# Binder mutations against Immunity protein 22

The target is Immunity protein 22 from the Chryseobacterium group.

Target sequence: MGLLSNILWAFQKKGYSSIEDFNKEITDYQTRILKEKASWEPHKVVIDAPEINVCYEAWIKGKEDIAVNETIIGDENEVFSEDNSDYDMFQVEFCAKLKADNGANFTALDLMYQLHNQVSHKELGDHIFFEGLTANDTEEQDNDLPLYFMYLGS

Starting minibinder: DEAIYFSEAFRRVLERGMESDDPRIREIARLLLRVLESEDPELRELLREVASFFPERMADRILERLAVKDLDEEEAVEYVVRELKYYARMARRR

Structure prediction before any mutation:
């Protein structure tokens, strides 16, 4: 089971400027669908590190849509070649560096809020449903940030 | 034991869908429960296979998608059957 795989959320093309507003929406989302089975614990520490890398796929129009905290995976010339475009967009795999709001560790709420706002201005196609994070389980080098892969379903 | 538990959990999740505030979700859930109880030998066999390995989490995700997607009745049934077939294939690959 991946990290937070029990948490239901549908990403939207709408950023949140208030973590409190985001928490209300994601809490209501759990309750509406899971009712008494909802297990959302917004203040629970889920990653005990002050910074992490998270990878995910999305569609963008070009290099101008890469955020300052993102890098892309793969050869830039191949990724943005005409052969890989569809409707003037490119499917790109991103790695984003996230910093815990409290400077020490990520709560479930902090993490989900940052993930939502990280992708809210990108095209996800049909794959808008959060399905958890999987940690890179290989032995980590001491100087590397923890690496996670975010999974999205349709 | 676990196969029986998963089958009852799946039925219970669909019954909860019948209590949804959204009348469209209620009707989709009713349709699927009727299919589960009365139906097509091929589909009943598929549901039996999925029920043996169907985690409650997957049922919750199916209900989530039905609540969020703007699907007509035929599209919703087709979506659920496709998802069940996918999970059955994944279970067999083990």
């Amino acid at each position: 089971m991946g990290l937070l795989s029990n948490i239901l959320w549908a990403f939207q093309k709408k950023g949140y400027s208030s973590i409190e507003d985001f928490n209300k929406e994601i809490t209501d989302y759990q309750t509406r669908i899971l009712k008494e089975k909802a297990s959302w614990e917004p203040h629970k520490v889920v990653i005990d590190a002050p910074e992490i890398n998270v990878c995910y796929e999305a569609w963008i129009k070009g290099k101008e849509d890469i955020a300052v905290n993102e890098t892309i995976i793969g050869d830039e010339n191949e990724v943005f070649s005409e052969d890989n475009s569809d409707y003037d967009m490119f499917q790109v795999e991103f790695c984003a560096k996230l910093k815990a709001d409290n400077g020490a560790n990520f709560t479930a709420l902090d993490l989900m809020y940052q993930l939502h706002n990280q992708v809210s201005h990108k095209e996800l196609g049909d794959h808008i449903f959060f399905e958890g994070l999987t940690a890179n389980d290989t032995e980590e080098q001491d100087n590397d940030l923890p690496l996670y892969f975010m999974y999205l379903g349709s | 034991d676990e196969a029986i538990y998963f089958s009852e959990a799946f039925r219970r999740v669909l019954e909860r869908g019948m209590e949804s505030d959204d009348p469209r979700i209620r009707e989709i859930a009713r349709l699927l429960l009727r299919v589960l109880e009365s139906e097509d030998p091929e589909l009943r066999e598929l549901l039996r296979e999925v029920a043996s390995f169907f985690p409650e989490r997957m049922a919750d995700r199916i209900l989530e998608r039905l609540a969020v997607k703007d699907l007509d009745e035929e599209e919703a049934v087709e979506y659920v059957v496709r998802e069940l077939k996918y999970y059955a294939r994944m279970a067999r690959r083990r």

All structures and changes in binding described here are predicted, not measured.

## Y79N

The Y79N mutant is predicted to bind far worse than the parent sequence, initially the starting design. Tyr79, in binder helix 5, rests against target Ser154, which the shorter asparagine may not reach. The mutant cannot be placed reliably on the target.

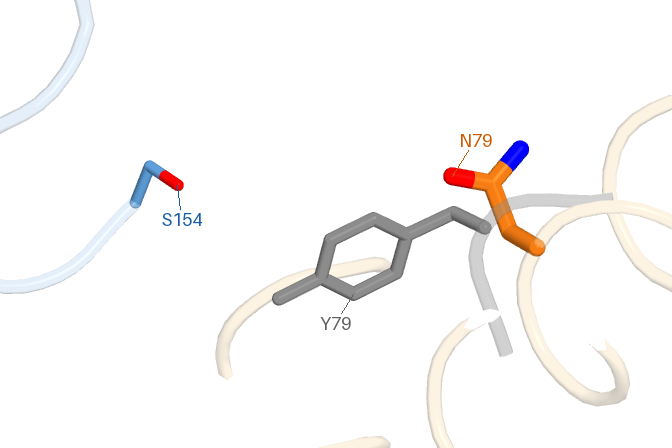
Y79N near target Ser154, overlaid on the parent's pose, with the old side chain gray, the new one orange and the target blue. Each close-up shows one of several predicted models, with close polar atoms joined by dashes; the text goes by what most predictions agree on, which may be fewer bonds.

## L84R

L84R gives a much looser predicted binder, with an uncertain pose. Leu84 in helix 5 has no stable target contact, so the interface offers no explanation; a charge here may disturb the binder's fold.

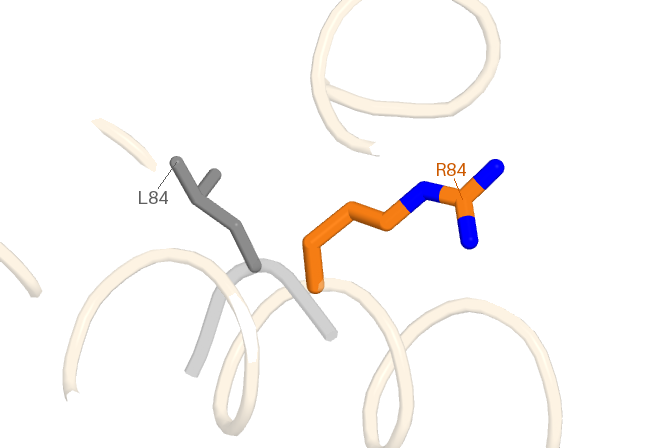
L84R overlaid on the parent's pose, with no target residue close enough to draw.

## E56V, R57A, R61K and E64P

For E56V, R57A, R61K and E64P together, binding is expected to fall sharply. In the parent's helix 4, Glu56 and Arg61 form salt bridges with target Lys37 and Glu131 respectively, and both arginines hydrogen-bond to the target's Ser5 backbone. Glu64 lies against target Leu8, Tyr29, Ile33 and Phe129 and hydrogen-bonds to Tyr29. No dependable pose remains. Proline could break the helix, but its effect is not isolated.

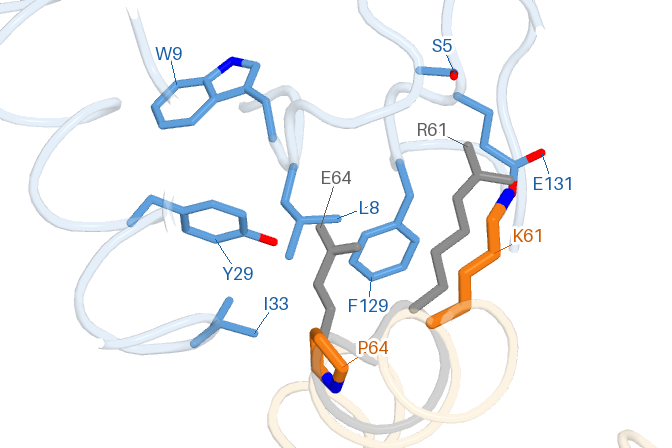
R61K and E64P overlaid on the parent's pose, near target Ser5, Tyr29, Phe129 and Glu131.

## F54D

The F54D mutant is a far worse binder in the prediction and has no clear placement. Phe54, in a binder loop, makes no steady contact with the target. Its ring may support the loop in a way that a small, charged aspartate cannot.

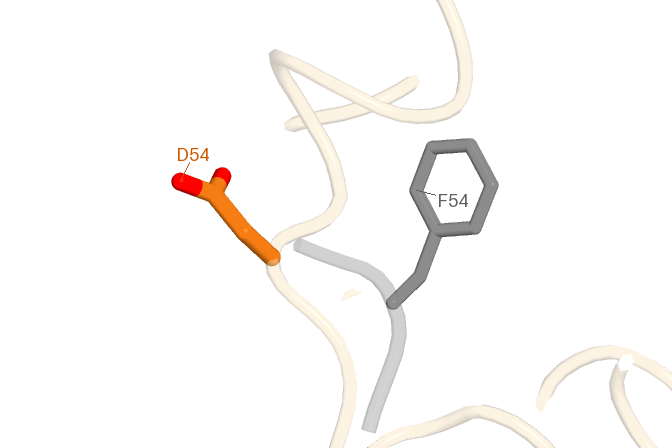
F54D overlaid on the parent's pose, with no target residue in drawing range.

## E19P, R65Y, V68I and K69N

Combining E19P, R65Y, V68I and K69N loosens predicted binding greatly and leaves the pose unresolved. Glu19 in helix 1 has no lasting target contact. In the parent's helix 4, Arg65 pairs with target Glu131 and leans on Phe129, Val68 meets Tyr29 and Phe129, and Lys69 hydrogen-bonds to the Ser154 backbone. Disturbing these contacts, or putting proline in helix 1, could account for the drop.

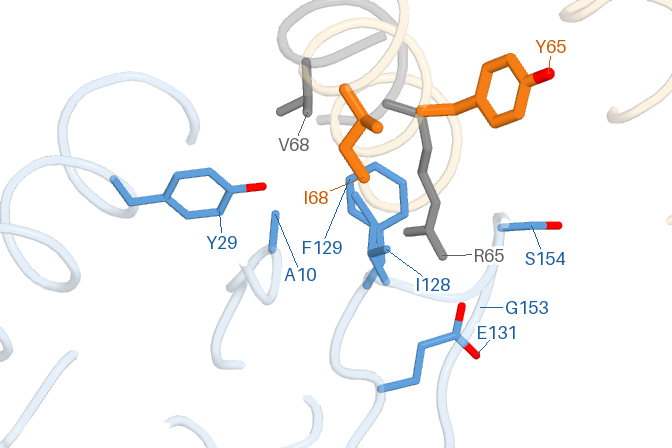
R65Y and V68I overlaid on the parent's pose, near target Tyr29, Phe129, Glu131 and Ser154.

## L43I, D60H, R82Q and M90E

With L43I, D60H, R82Q and M90E, binding is expected to rise, and this mutant becomes the parent sequence. Only position 60, in helix 4, touches the target: histidine keeps the aspartate's contact with target Leu34 but gives up its salt bridge to Lys37. Elsewhere, binder Phe54 gains contact with target Met1, and Arg61 loses its salt bridge to Glu131. Histidine may suit the nonpolar Leu34 better, but the gain could also come from the mutations in helices 3 and 5.

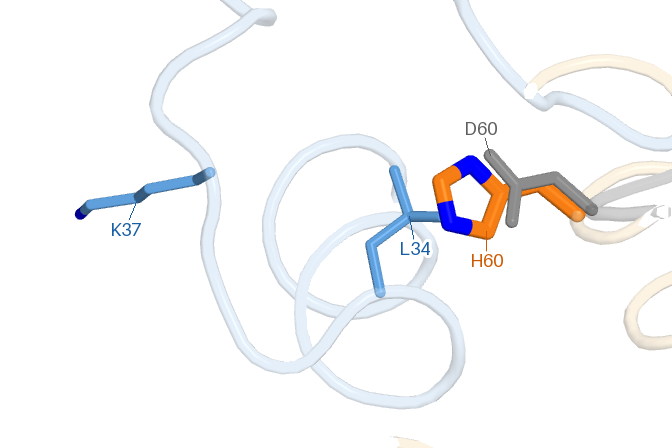
D60H beside target Leu34 and Lys37.

## E64A

The E64A mutant is modelled as a far worse binder, with no trustworthy pose. Alanine can neither span target Leu8, Tyr29, Ile33 and Phe129 nor accept the Tyr29 hydrogen bond. Because alanine favors helices, the loss probably reflects those missing contacts.

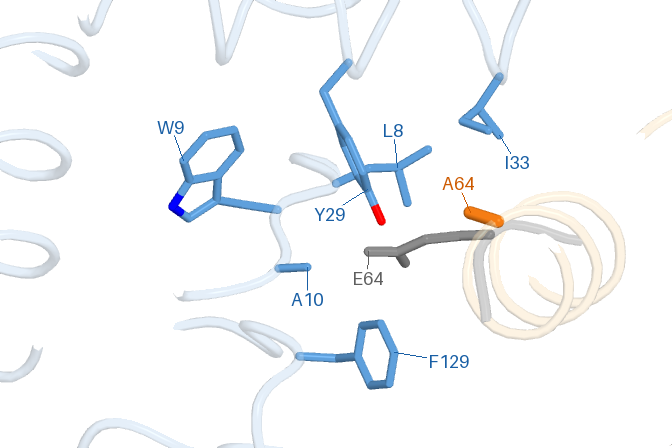
E64A among target Leu8, Tyr29, Ile33 and Phe129.

## R57L

R57L yields a tighter predicted binder and is carried forward. In the current parent, Arg57 of helix 4 lies against target Met1, whereas leucine only grazes Met1, Ser5 and Asn6. These contacts do not explain the gain, though shedding a charge beside a methionine may help.

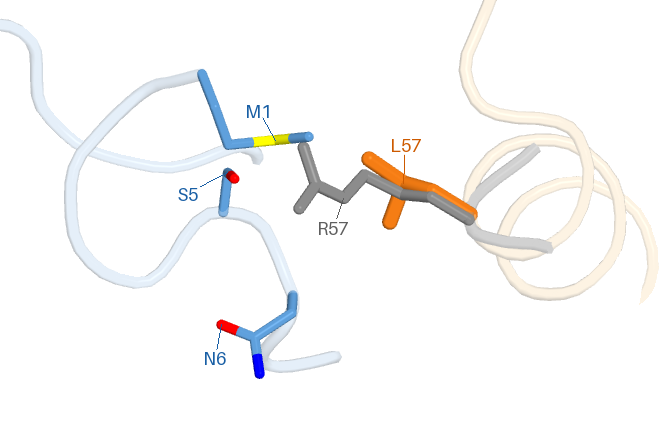
R57L near target Met1, Ser5 and Asn6.

## Y79N

For Y79N in this updated parent, binding is expected to fall. Tyr79 now both touches target Ser154 and hydrogen-bonds to its backbone. Asparagine does neither, and a new contact between binder Lys69 and target Phe129 does not compensate. The drop in both backgrounds suggests that tyrosine's reach matters.

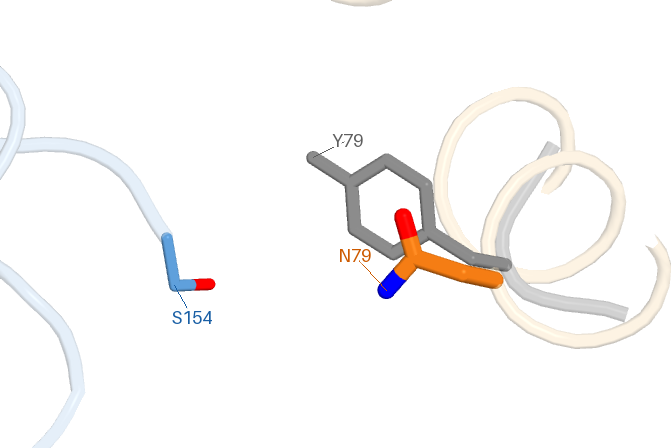
Y79N beside target Ser154.

## R65F

The R65F mutant is predicted to bind far worse, and its placement is unreliable. Arg65 lays its chain against target Phe129 while its charged tip pairs with Glu131. Phenylalanine could offer packing but no salt bridge, so this spot appears to need charge or flexibility.

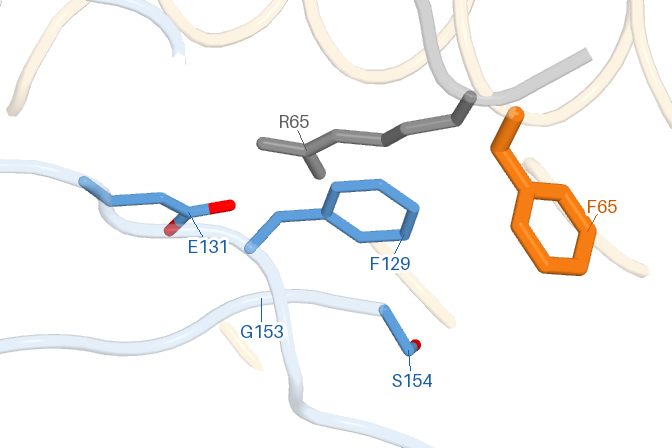
R65F near target Phe129 and Glu131.

## Y86R

Y86R tightens computed binding and joins the parent sequence. Tyr86 in helix 5 has no steady target contact, but arginine reaches target Glu131 to form a salt bridge. Binder Arg61 also recovers its bridge to Glu131. With Arg65, they surround this acid with positive charge, a likely source of the gain.

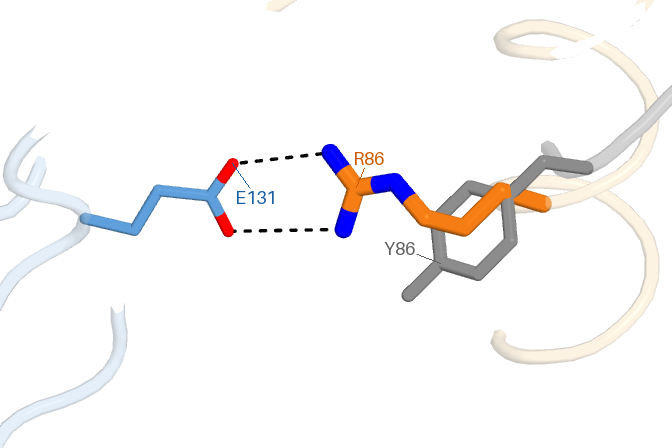
Y86R beside target Glu131.

## K69Y

For K69Y, binding is expected to fall. Tyrosine keeps the lysine's hydrogen bond to the target's Ser154 backbone and adds contact with Phe129, while binder Asp22 gains packing against target Arg32. However, Arg86 loses its salt bridge to Glu131, and Arg65 no longer presses against that residue. These losses seem to outweigh the added packing.

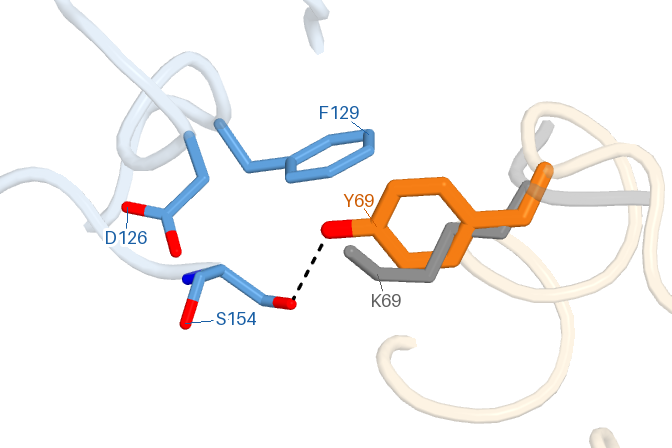
K69Y near target Asp126, Phe129 and Ser154.

## R16S, D21W, L57S and E64D

The mutant carrying R16S, D21W, L57S and E64D is a far worse predicted binder. Ser16 in helix 1 leaves target Lys37 and merely brushes Leu34. Loop position 21 trades a faint contact with target Lys35 for one with Arg32, and Ser57 only skims Asn6.

Asp64 keeps the Tyr29 hydrogen bond and pairs with Arg32, but loses Leu8, Ile33 and Phe129. Binder Asp22 loses its own Arg32 salt bridge, while Ile25 gains contact with target Ile33. The shorter side chain at 64 is a plausible cause, though not an isolated one.

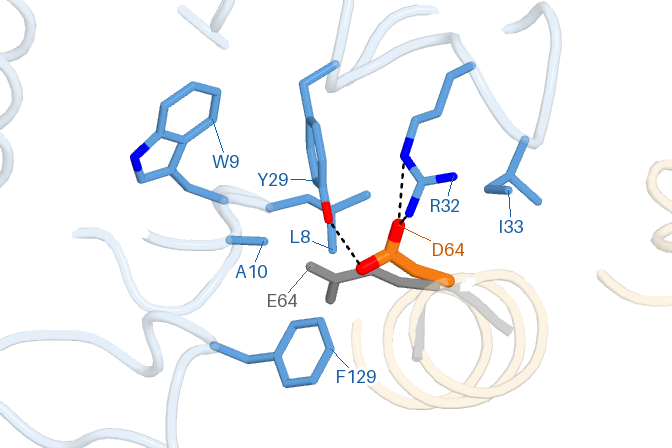
E64D among target Leu8, Tyr29, Arg32, Ile33 and Phe129.

## D22W, R61L, L63G and R86Q

D22W, R61L, L63G and R86Q together give a much looser predicted binder without a credible pose. They remove the charges that link loop residue Asp22 to target Arg32, and Arg61 and Arg86 to Glu131. Leucine also cannot replace Arg61's hydrogen bonds to the Ser5 and Glu131 backbones. Leu63 only brushes target Ile33, but glycine may weaken helix 4. Any of these could contribute.

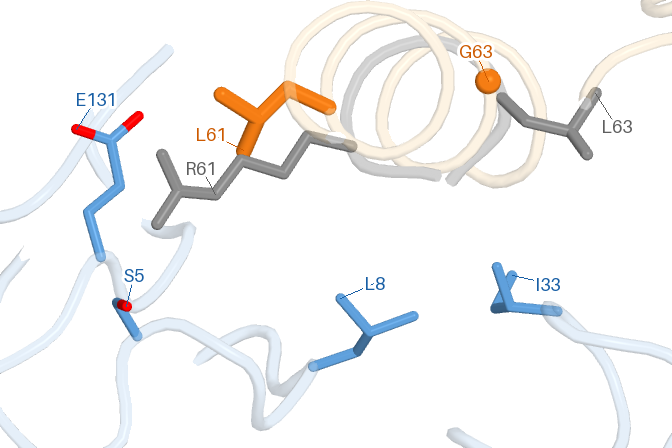
R61L and L63G near target Ser5, Leu8, Ile33 and Glu131.

## R16T, R24Q, L63H and E64L

For R16T, R24Q, L63H and E64L, binding is expected to fall steeply. The first two remove like-charge pairings, of Arg16 with target Lys37 and of Arg24 in helix 2 with target Arg32, though Arg16's packing goes too. His63 meets target Ile33 more firmly than leucine does. Leu64 retains Leu8, Tyr29 and Ile33 but loses Phe129 and the Tyr29 hydrogen bond. Nonpolar bulk alone may be inadequate at 64, although the other mutations confound this reading.

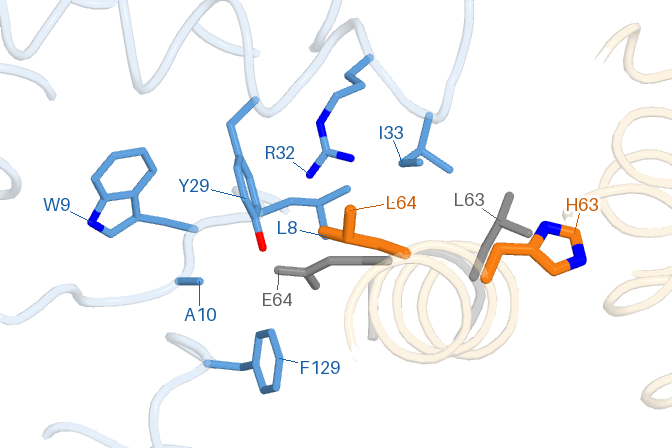
E64L and L63H near target Leu8, Tyr29, Ile33 and Phe129.

## E19H

The E19H mutant is a worse binder in the prediction. Glu19 in helix 1 lightly touches target Lys35, while histidine has no stable contact. So faint an interaction explains little, although a loose attraction between opposite charges may be lost.

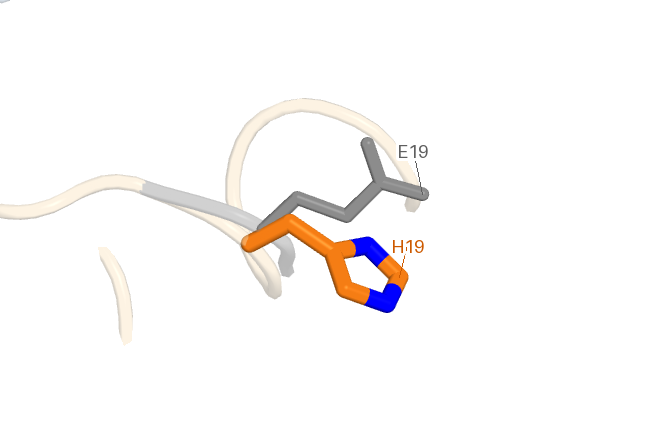
E19H, with no target residue near enough to draw.

## The resulting design

The best design carries L43I, R57L, D60H, R82Q, Y86R and M90E. It is predicted to bind far better than the starting design, with a confidently modelled interface.

Final sequence: DEAIYFSEAFRRVLERGMESDDPRIREIARLLLRVLESEDPEIRELLREVASFFPELMAHRILERLAVKDLDEEEAVEYVVQELKRYAREARRR

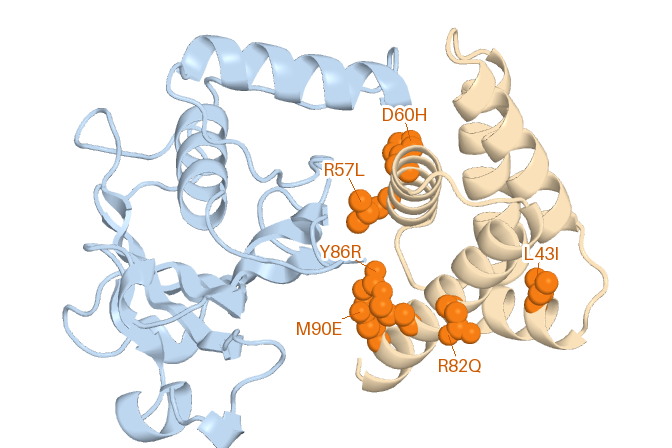
The final complex, with the target pale blue, the binder pale orange and the mutated side chains as orange spheres.

## What the target wants

The predictions favor an interface built on binder helix 4 and supported by helix 5. Glutamate at 64 supplies both the length to reach target Leu8, Ile33 and Phe129 and an acceptor for Tyr29. Arginines at 61, 65 and 86 pair with target Glu131. Tyr79 and Lys69 hold the Ser154 backbone, and Val68 meets Phe129.

Around this core, leucine is preferred to arginine at 57. His60 against target Leu34, Phe54 against Met1 and Asp22 paired with Arg32 also belong to the best design, though their individual contributions are uncertain.

The predictions disfavor shortening residues 64 or 79, placing aromatic rings at 65 or 69, and replacing Glu19 with histidine. Aspartate at 54 and arginine at 84 also fare badly, so a residue without a steady target contact is not necessarily free to change. Proline and glycine in helices appear only in poorly performing combinations and warrant caution.